Sequential Substitutions in a Minibinder Directed at a Streptococcal VOC Family Protein

The target was a VOC family protein from Streptococcus, and the chain used may represent only one domain of it. The family takes its name from the vicinal oxygen chelate fold, which is shared by many metal-dependent enzymes. The binder was a helical minibinder of 91 residues. Both the structures and the verdicts on whether a change raised, lowered or preserved binding were computed; nothing was measured.

Target sequence: MKLNVQLKFSGNAEEAFLFYKDIFKTDLSPIYRYKDMAAMGMDNIPQNIGNYVANIMLSIGESKIIGYDAMEQDFKRSVNQDTLIHITPDSKEEAKRIFDALSDNGKVINPINQTPFGYYGSLIDKYGVGWEVLIEIV

Starting design of the binder: MSERIRKAKRILAEGFREAKREEGELPEVSRKFFREQLERALGEVGFSEEEIDEAEEELWPKLRKKIEEHPSRLPEMPYFFMAELVVEYLQ

This is the structural model for those sequences.
């Protein structure tokens, strides 16, 4: 059994995943677009979203984040703190680097710092995606 | 792009649409379904039955691996992977 995260965007999934690729220094899947799906017979695709992302994937360790752009024209990402993607980088230096990069033009919930639980921070990035960075310091 | 690649892509898209209409929903891409699509697309571009056997033996494991490695909410994605693999095989 595996757990992956799927993220829905309002037309900027490609921009978001290129941002994540640079931060996490990992491989990005091919970008599958709605126009390619329409060419293979997928129905009811609005013509103005042909270049939007139908599927994109990025590996973070053994986990995957999967992205797509909403087909519905009035979709807006909710910005809430009820669900955060929890990541554990390999070192305190990497945790700080990733936290600072993810928080660029975003909102810091908890500044990354030493806590009783370890080196911890949480944020909402500029795409409205919530992140929680924790490394247990021994 | 070669004319036979364009023809194969068109035939695969037609097979996908036909399968969807007959079933009312997208069928699973079984090895049998995959073989049927190879026979249609590769047969039309001149492959013998033996050459289609060879293509199936090479491409089926690759298709299964792509499906497993690329989780998607879209039932159409296995059909895209199939078309991608056939195009690569013809190049």
């Amino acid at each position: 059994m595996k757990l992956n995260v799927q993220l829905k965007f309002s037309g900027n999934a490609e921009e978001a995943f290129l941002f994540y690729k640079d931060i996490f220094k990992t491989d990005l899947s091919p970008i599958y677009r709605y126009k390619d799906m329409a060419a293979m017979g997928m129905d009811n695709i609005p013509q103005n979203i042909g270049n939007y992302v139908a599927n994109i994937m990025l590996s973070i360790g053994e986990s995957k984040i999967i992205g797509y752009d909403a087909m519905e024209q009035d979709f807006k990402r909710s910005v809430n703190q009820d669900t955060l993607i929890h990541i554990t980088p390999d070192s305190k230096e990497e945790a700080k680097r990733i936290f600072d990069a993810l928080s660029d033009n975003g909102k810091v919930i908890n500044p990354i710092n030493q806590t009783p639980f370890g080196y911890y921070g949480s944020l909402i990035d500029k795409y409205g995606v919530g992140w929680e960075v924790l490394i247990e310091i021994v | 792009m070669s004319e036979r690649i364009r023809k194969a892509k068109r035939i695969l898209a037609e097979g996908f649409r036909e399968a969807k209409r007959e079933e009312g929903e997208l069928p699973e891409v079984s090895r049998k379904f995959f073989r049927e699509q190879l026979e249609r697309a590769l047969g039309e571009v001149g492959f013998s039955e033996e050459e289609i056997d060879e293509a199936e033996e090479e491409l089926w494991p690759k298709l299964r691996k792509k499906i497993e490695e690329h989780p998607s909410r879209l039932p159409e994605m296995p059909y895209f992977f199939m078309a991608e693999l056939v195009v690569e095989y013809l190049q």

The site on the target combined a helical stretch (Y34, D36, M37, A39 and M40), strand residues (Q6, M57, K64, I66 and Y68) and loops that included K2, N4, Y32, G41, M42, D43, N55 and M71. It was rich in methionine, with a few charged and polar groups around the apolar surface. In the starting design, helix 1 of the binder placed A13 and F16 against target M40, while K20 formed a salt bridge with target D43. The loop from P71 to L74 lay near target I66, N55 and M37. Helix 4 supplied E76, M77, F80, F81, A83 and E84, which met the target's methionines and Y32. Each design below was built on the running best, which at the outset was the starting design.

The first design carried the substitutions F80Y and F81L, both in helix 4, and its predicted binding was unchanged relative to the running best, which was retained. F80 had packed against target D36, M37 and M40; Y80 kept D36 and M40, lost M37 and gained Y32. L81 still packed against target Y32, as F81 had. Both replacements were sizeable and largely apolar, which probably explains why the surface tolerated them.

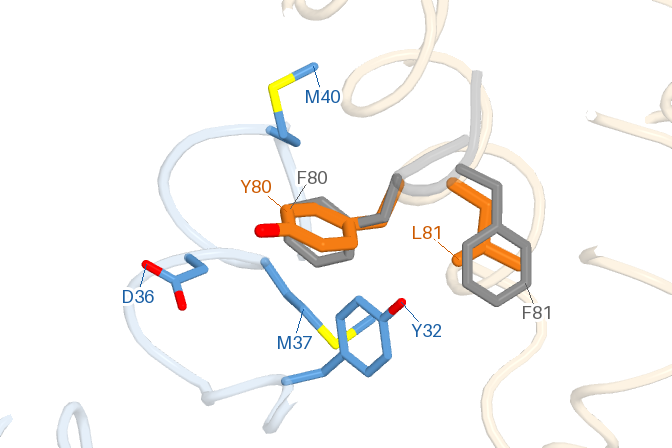
Close-up of F80Y and F81L, with the old side chains in gray, the new ones in orange and target residues Y32, D36, M37 and M40 in blue. These views use one predicted model apiece and draw its polar contacts as dashes; the discussion ignores those that don't recur across predictions.

In the next design, K20M in helix 1 was combined with K66A in helix 3. Engineered into the running best, the pair was predicted to loosen binding to the target, and it was not carried forward. K20 had formed the salt bridge with target D43, whereas K66 had made only marginal contact with target Y32. The model of the variant was too uncertain for new contacts to be read. Methionine has no charge with which to answer D43, a likely contributor to the loss, although the two changes were not separated.

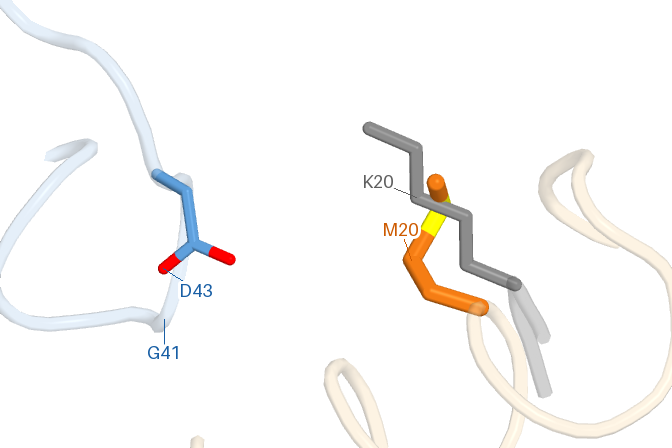
Close-up of K20M, with target residues G41 and D43.

L74E in the loop before helix 4 was then introduced with F80W and E84A in that helix. This variant was predicted to bind the target far less avidly than the running best, which stayed in place. L74 had packed on target M37 and A54, F80 on D36, M37 and M40, and E84 had both packed on and hydrogen-bonded to Y32. No reliable placement of the variant was obtained. A charged glutamate is poorly suited to the apolar surroundings of L74, which may have contributed, but the individual effects remain unresolved.

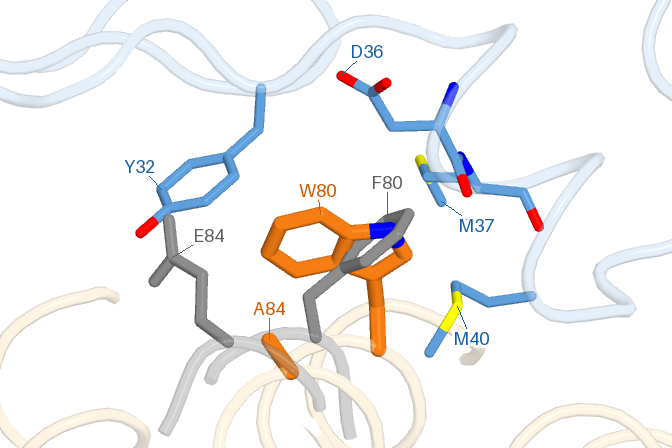
Close-up of F80W and E84A, with target residues Y32, D36, M37 and M40.

The following design paired Q37L in helix 2 with E76I at the start of helix 4, and its binding was predicted to be unchanged relative to the running best. The starting design was again kept. Position 37 had no steady contact with the target before or after. E76 had packed on target M42 alone, while I76 reached M37, M40, G41 and M42. The broader apolar contact did not translate into a predicted gain, and the contacts do not show why.

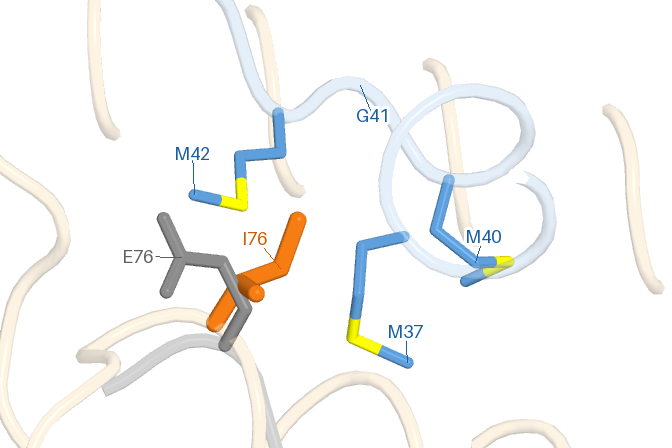
Close-up of E76I, with target residues M37, M40, G41 and M42.

E69D in helix 3, R73Q in the loop and M77L in helix 4 were combined next. Engineered into the running best, these substitutions were predicted to tighten binding to the target, and the triple variant became the new running best. E69 had only grazed target M57 and K64; D69 packed on both and formed a salt bridge with K64. R73 gave up its packing on target Q6 and Y68 and its hydrogen bond to Y34, and Q73 made no steady contact. L77 kept the contacts of M77 with target Y32, M37 and N55. The new pairing of opposite charges at K64 may have helped, although the share of each substitution is unknown.

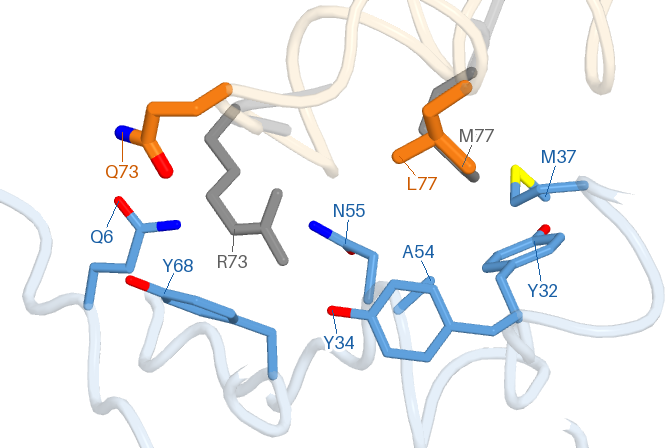
Close-up of M77L and R73Q, with target residues Q6, Y32, Y34, M37, A54, N55 and Y68.

K20M was tried again on this background, now alongside L77Y. The variant was predicted to bind the target far less avidly than the running best and was set aside. K20 had held its salt bridge with target D43, and L77 had packed on Y32, M37 and N55. The modelled complex was too uncertain to give replacement contacts. Loss of the positive charge opposite D43 is again a plausible factor, but the bulkier, more polar tyrosine may have mattered as well.

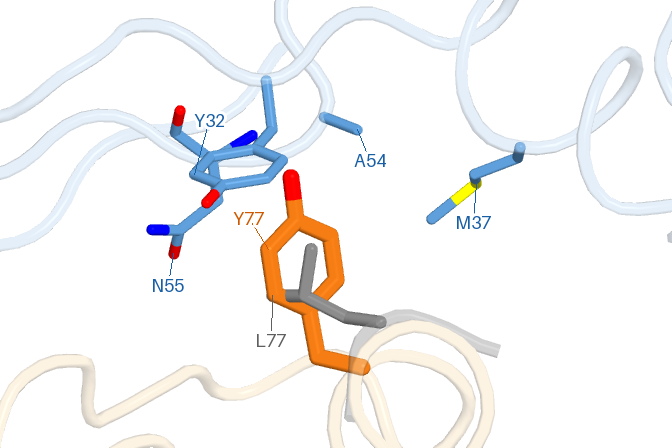
Close-up of L77Y, with target residues Y32, M37, A54 and N55.

The next design joined A13E in helix 1, D69P in helix 3 and F81L in helix 4, and its predicted binding was greatly weakened relative to the running best, which was kept. A13 had sat at the margin of target M40, D69 had packed on M57 and K64 with a salt bridge to the latter, and F81 had packed on Y32. The variant's pose could not be trusted. Proline cannot supply the charge that D69 offered K64, which probably contributed. F81L had been tolerated alongside F80Y, so it is a less obvious cause.

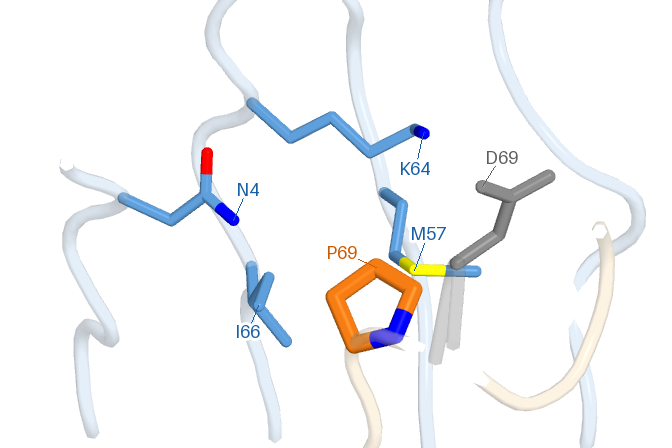
Close-up of D69P, with target residues N4, M57, K64 and I66.

F16R in helix 1 and P71D in the loop came next. Engineered into the running best, the pair was predicted to tighten binding to the target, and it was carried forward. F16 had packed on target M40; R16 instead hydrogen-bonded to the backbone of G41 and formed a salt bridge with D43. K20 lost its own bridge to D43 in this model. P71 had packed on target I66 and bonded through its backbone to N55, whereas the backbone of D71 bonded to Q6. The added positive charge near D43 may have favored the variant, though the two substitutions were not tested apart.

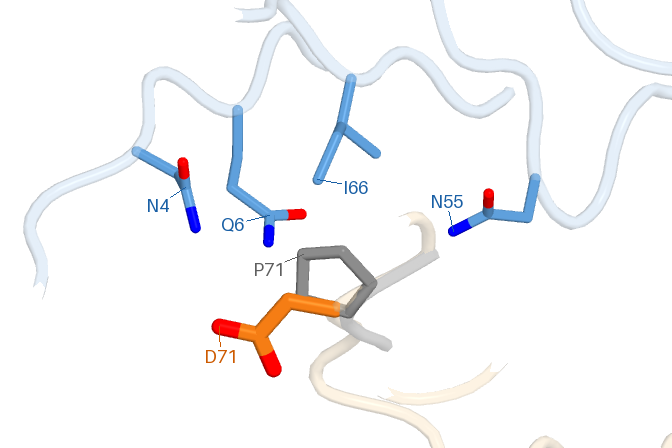
Close-up of P71D, with target residues N4, Q6, N55 and I66.

R16M was then combined with F80L. This variant was predicted to bind the target about as well as the running best, so the existing design was retained. R16 lost its polar contacts with target G41 and D43, and M16 packed on M40 and G41 instead. F80 had packed on target Y32, D36, M37 and M40, while L80 kept only Y32 and D36. Apolar packing by M16 may have compensated for the lost polar contacts, since M40 offers a suitable surface.

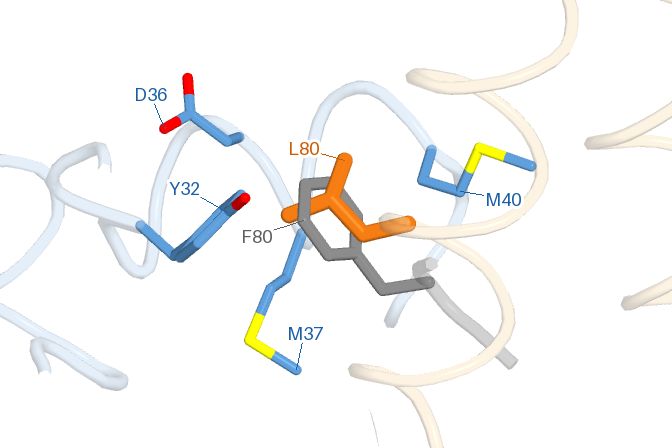
Close-up of F80L, with target residues Y32, D36, M37 and M40.

In the following design, R17K in helix 1 accompanied D69Y in helix 3 and D71T in the loop, and predicted binding was greatly weakened relative to the running best. None of the three was adopted. K17 kept the salt bridge of R17 to target D43 but lost the hydrogen bond to the backbone of G41. Y69 still packed on target M57 and added a backbone hydrogen bond to K64. T71 exchanged a backbone bond to target Q6 for one to N55, with packing on I66. A salt bridge between binder E68 and target K2 also disappeared. The lost polar contacts may explain part of the decline, but new ones formed too.

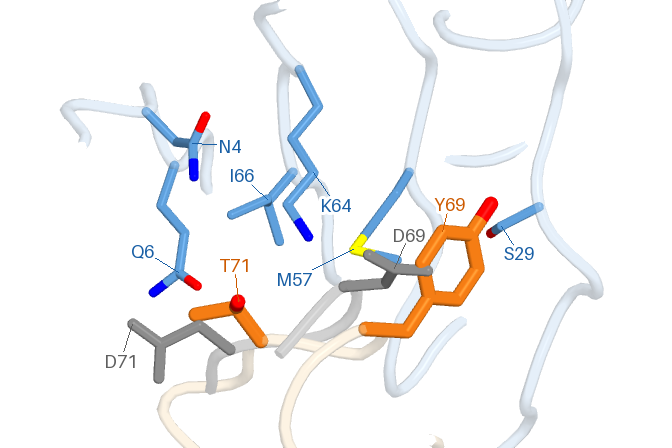
Close-up of D71T and D69Y, with target residues N4, Q6, S29, M57, K64 and I66.

E68I in helix 3 was next combined with A83S and E84R in helix 4. Engineered into the running best, the three were predicted to preserve binding to the target, and the running best did not change. E68 had formed a salt bridge with target K2 and a backbone hydrogen bond to K64; I68 merely brushed K64. S83 continued to pack on target M40, and R84 packed there too, where E84 had made only slight contact. This extra packing may have offset the loss at K2.

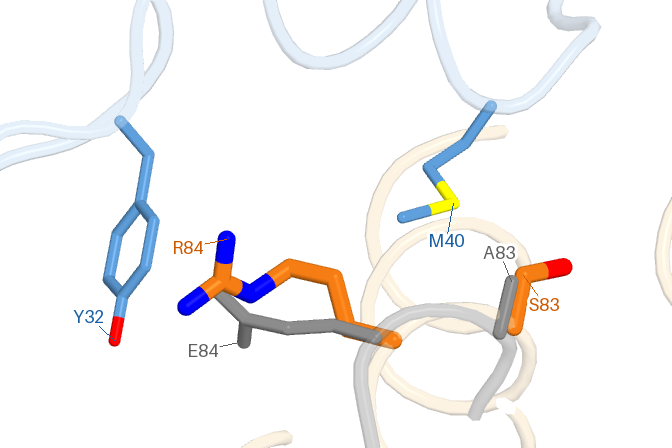
Close-up of E84R and A83S, with target residues Y32 and M40.

R31E in helix 2, L74F in the loop and P78A in helix 4 were introduced together. The variant was predicted to bind the target more avidly than the running best, and it took that place. Neither position 31 nor position 78 had steady contact with the target before or after. L74 had packed on target Y34 alone, whereas F74 packed on Y34, M42, A54 and M71. The larger aromatic side chain probably suited this apolar pocket, although contributions from the other two substitutions cannot be excluded.

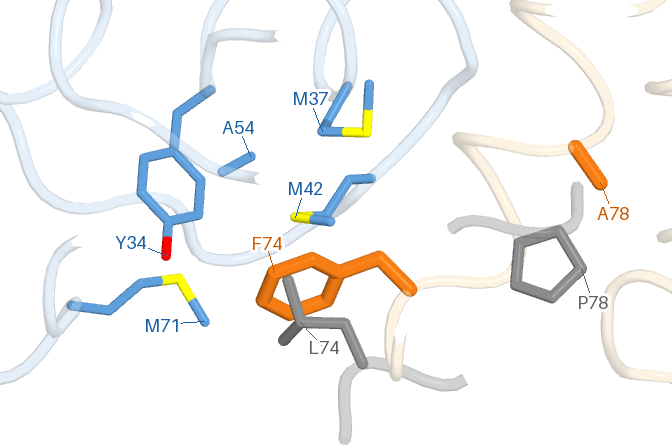
Close-up of L74F and P78A, with target residues Y34, M37, M42, A54 and M71.

E28T, in a loop remote from steady target contact, was then joined by E76I and Y79F in helix 4, and predicted binding was greatly weakened relative to the running best. The variant was rejected. E76 had packed on target M37, M40 and M42, and Y79 had only skirted M40. No dependable pose was available for the new side chains. E76I had been neutral beside Q37L in the starting design, so the result cannot be assigned to it, and the contacts offer no clear reason.

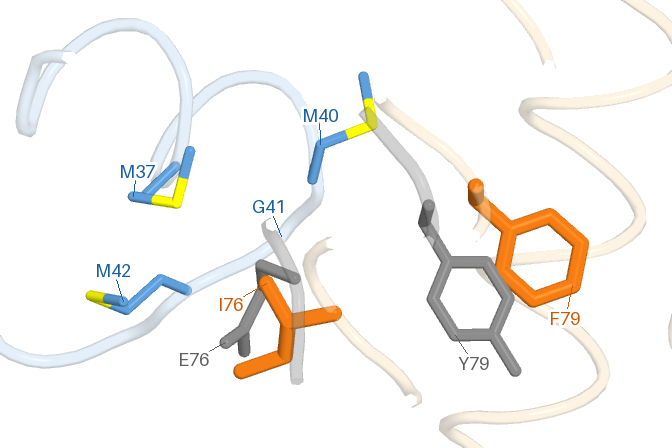
Close-up of E76I and Y79F, with the variant laid onto the earlier design's pose and target residues M37, M40, G41 and M42.

The next design combined R16F, D71N and E76A. Engineered into the running best, these substitutions were predicted to loosen binding to the target by a wide margin, and they were not kept. F16 still packed on target M40 but lost the hydrogen bond of R16 to that residue's backbone. D71 had hydrogen-bonded to target N4 and, through its backbone, to Q6; N71 bonded only to Q6, by its side chain. A76 kept target M37 but lost M40 and M42. The small alanine probably covered too little of the methionine surface, though the other changes may have contributed.

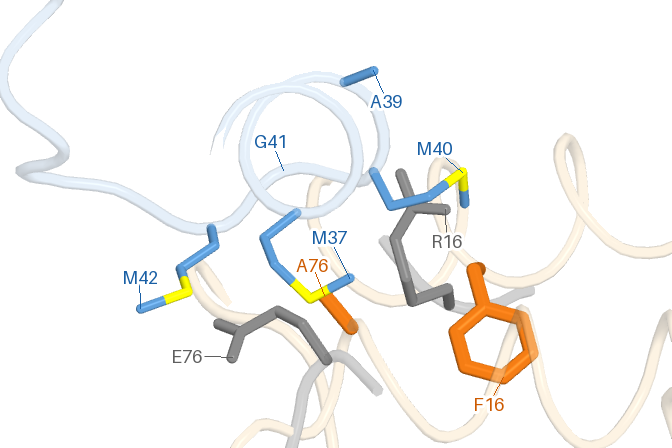
Close-up of E76A and R16F, with target residues M37, A39, M40, G41 and M42.

D69E, E76K and L77V followed as a set. The variant was predicted to bind the target far less avidly than the running best, which was retained. D69 had packed on and formed a salt bridge with target K64, E76 had covered M37, M40 and M42, and L77 had packed on Y32, M37 and N55. The variant's placement was unreliable. Valine is smaller than leucine and may have filled its site less well, but the three effects cannot be separated.

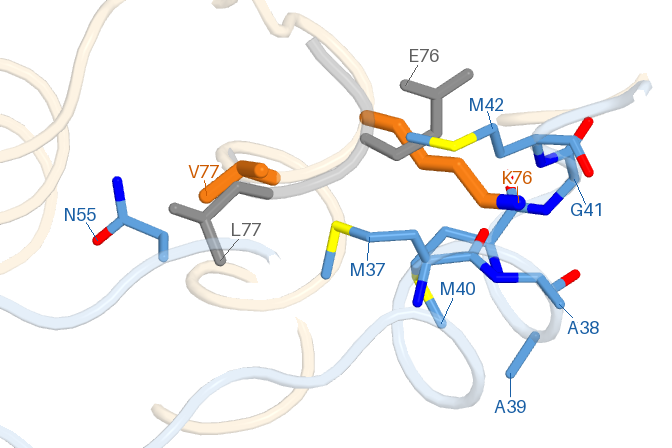
Close-up of E76K and L77V, with the variant laid onto the earlier design's pose and target residues M37, A38, A39, M40, G41, M42 and N55.

F74Q in the loop was then placed with F81V and E84Q in helix 4, and predicted binding was greatly weakened relative to the running best, which therefore stood. F74 had packed on target Y34, M42, A54 and M71, F81 had packed on Y32, and E84 had touched Y32 only lightly. The new contacts could not be established with confidence. Polar glutamine is a poor replacement for phenylalanine in an apolar pocket, which may account for some of the loss.

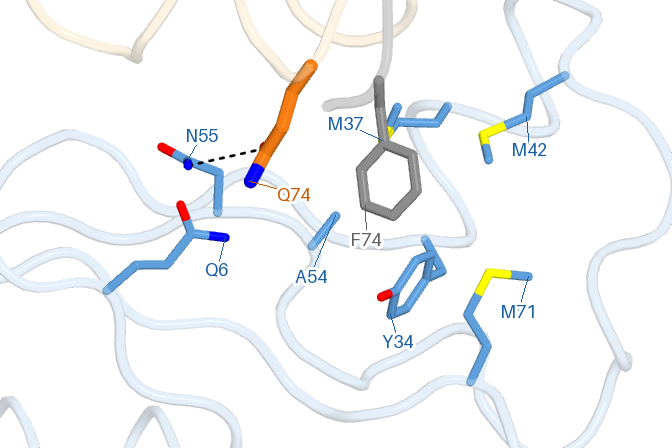
Close-up of F74Q, with target residues Q6, Y34, M37, M42, A54, N55 and M71.

F74Y and Y79I were tested together next. Engineered into the running best, they were predicted to loosen binding to the target severely, and neither was adopted. Y74 retained all the packing of F74 on target Y34, M42, A54 and M71 and added a hydrogen bond to Y34. I79 packed on target M40, which Y79 had barely reached, while E76 lost its packing there. The contacts as a whole do not explain so large a predicted decline.

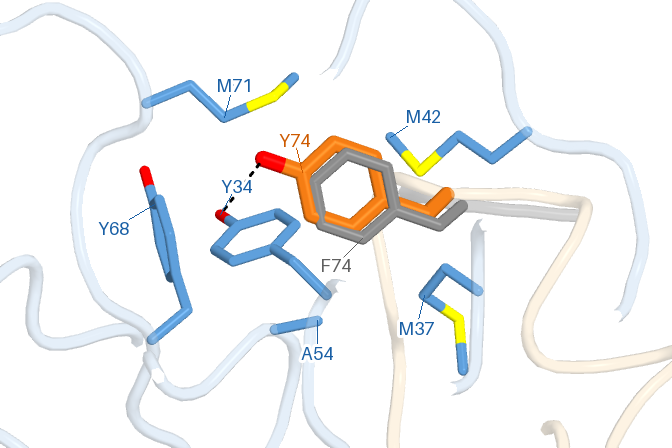
Close-up of F74Y, with target residues Y34, M37, M42, A54, Y68 and M71.

The following design carried R16H, E68M and E76D. This variant was predicted to bind the target far less avidly than the running best and was discarded. H16 kept the hydrogen bond of R16 to the backbone of target M40, but its packing moved from M40 to G41 and M42. M68 made no steady contact, where E68 had only approached K2. D76 packed on target M42 alone, having lost M37 and M40. The shorter acid probably covered the methionines less well, although its effect was not isolated.

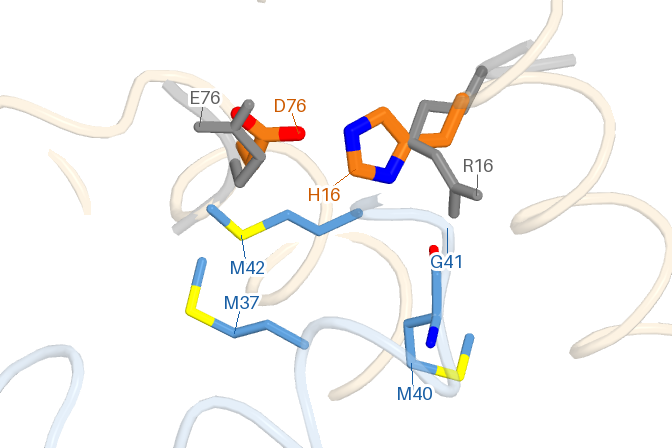
Close-up of R16H and E76D, with the old binder laid onto the new pose and target residues M37, M40, G41 and M42.

D69E in helix 3 was also combined with E76S in helix 4, and predicted binding was greatly weakened relative to the running best, which was left unchanged. D69 had packed on and paired with target K64, and E76 had packed on M37, M40 and M42. The model gave no trustworthy contacts for either replacement. Serine is much smaller than glutamate and may have left the methionines less covered; whether the longer acid at position 69 also did harm remains open.

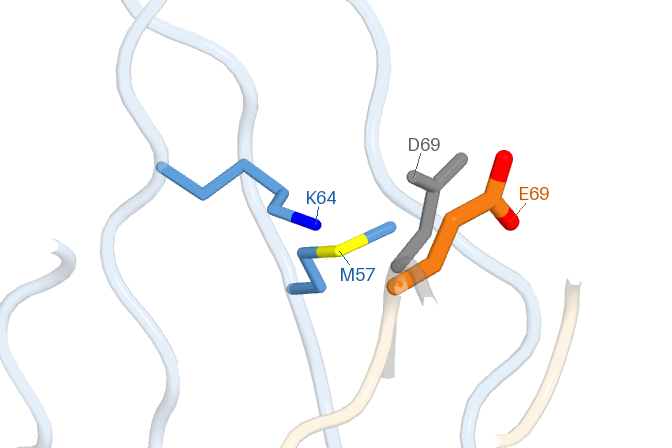
Close-up of D69E, with target residues M57 and K64.

The best design overall was the one that introduced R31E, L74F and P78A, on top of E69D, R73Q, M77L, F16R and P71D. It was predicted to bind far better than the starting design, and its modelled interface was confident.

Best design: MSERIRKAKRILAEGRREAKREEGELPEVSEKFFREQLERALGEVGFSEEEIDEAEEELWPKLRKKIEDHDSQFPELAYFFMAELVVEYLQ

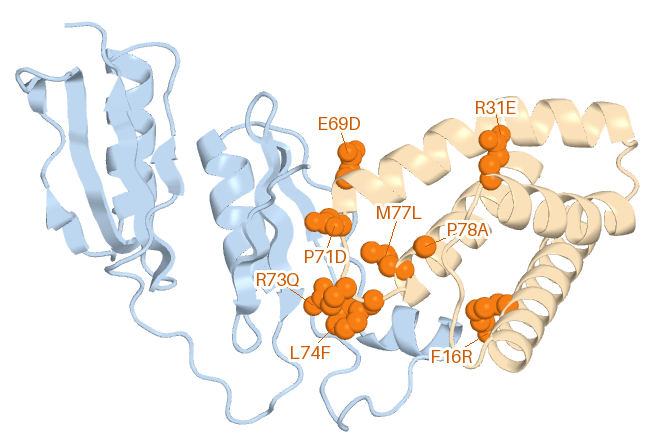
The whole complex of the best design, with the target in pale blue, the binder in pale orange and the side chains that differ from the start as orange spheres.

Taken together, the predictions favor a binder that covers the target's methionine-rich surface with well-sized side chains and meets its charged rim with opposite charges. At position 74, phenylalanine packed against target Y34, M42, A54 and M71, and every design with glutamate, glutamine or tyrosine there fared far worse, always in company with other changes. At position 77, leucine served well against Y32, M37 and N55, while designs with tyrosine or valine did not. Position 80 was more forgiving: tyrosine and leucine were tolerated, but the design containing tryptophan was not. At position 81, phenylalanine packed on Y32; leucine gave mixed results, and valine appeared only in a much weaker design.

Among the charged positions, a lysine at 20 is favored opposite target D43, since both designs with methionine there were predicted to be weaker. Aspartate at 69 suits K64, and the designs that replaced it with proline, tyrosine or glutamate all lost ground. Aspartate at 71, near N4 and Q6, was likewise preferred in the combinations tried. Arginine at 16 accompanied a gain, yet methionine was tolerated there, so a positive charge is not strictly required. Glutamate at 76 is best retained in the final background, where alanine, serine, aspartate, lysine and isoleucine all appeared in far weaker designs, even though isoleucine had been neutral earlier. The predictions therefore advise against polar or charged groups in the pocket of F74, loss of the charge at K20, and casual changes at positions 69 and 76. Because most of these substitutions were tested in groups, each preference remains provisional until it is examined alone.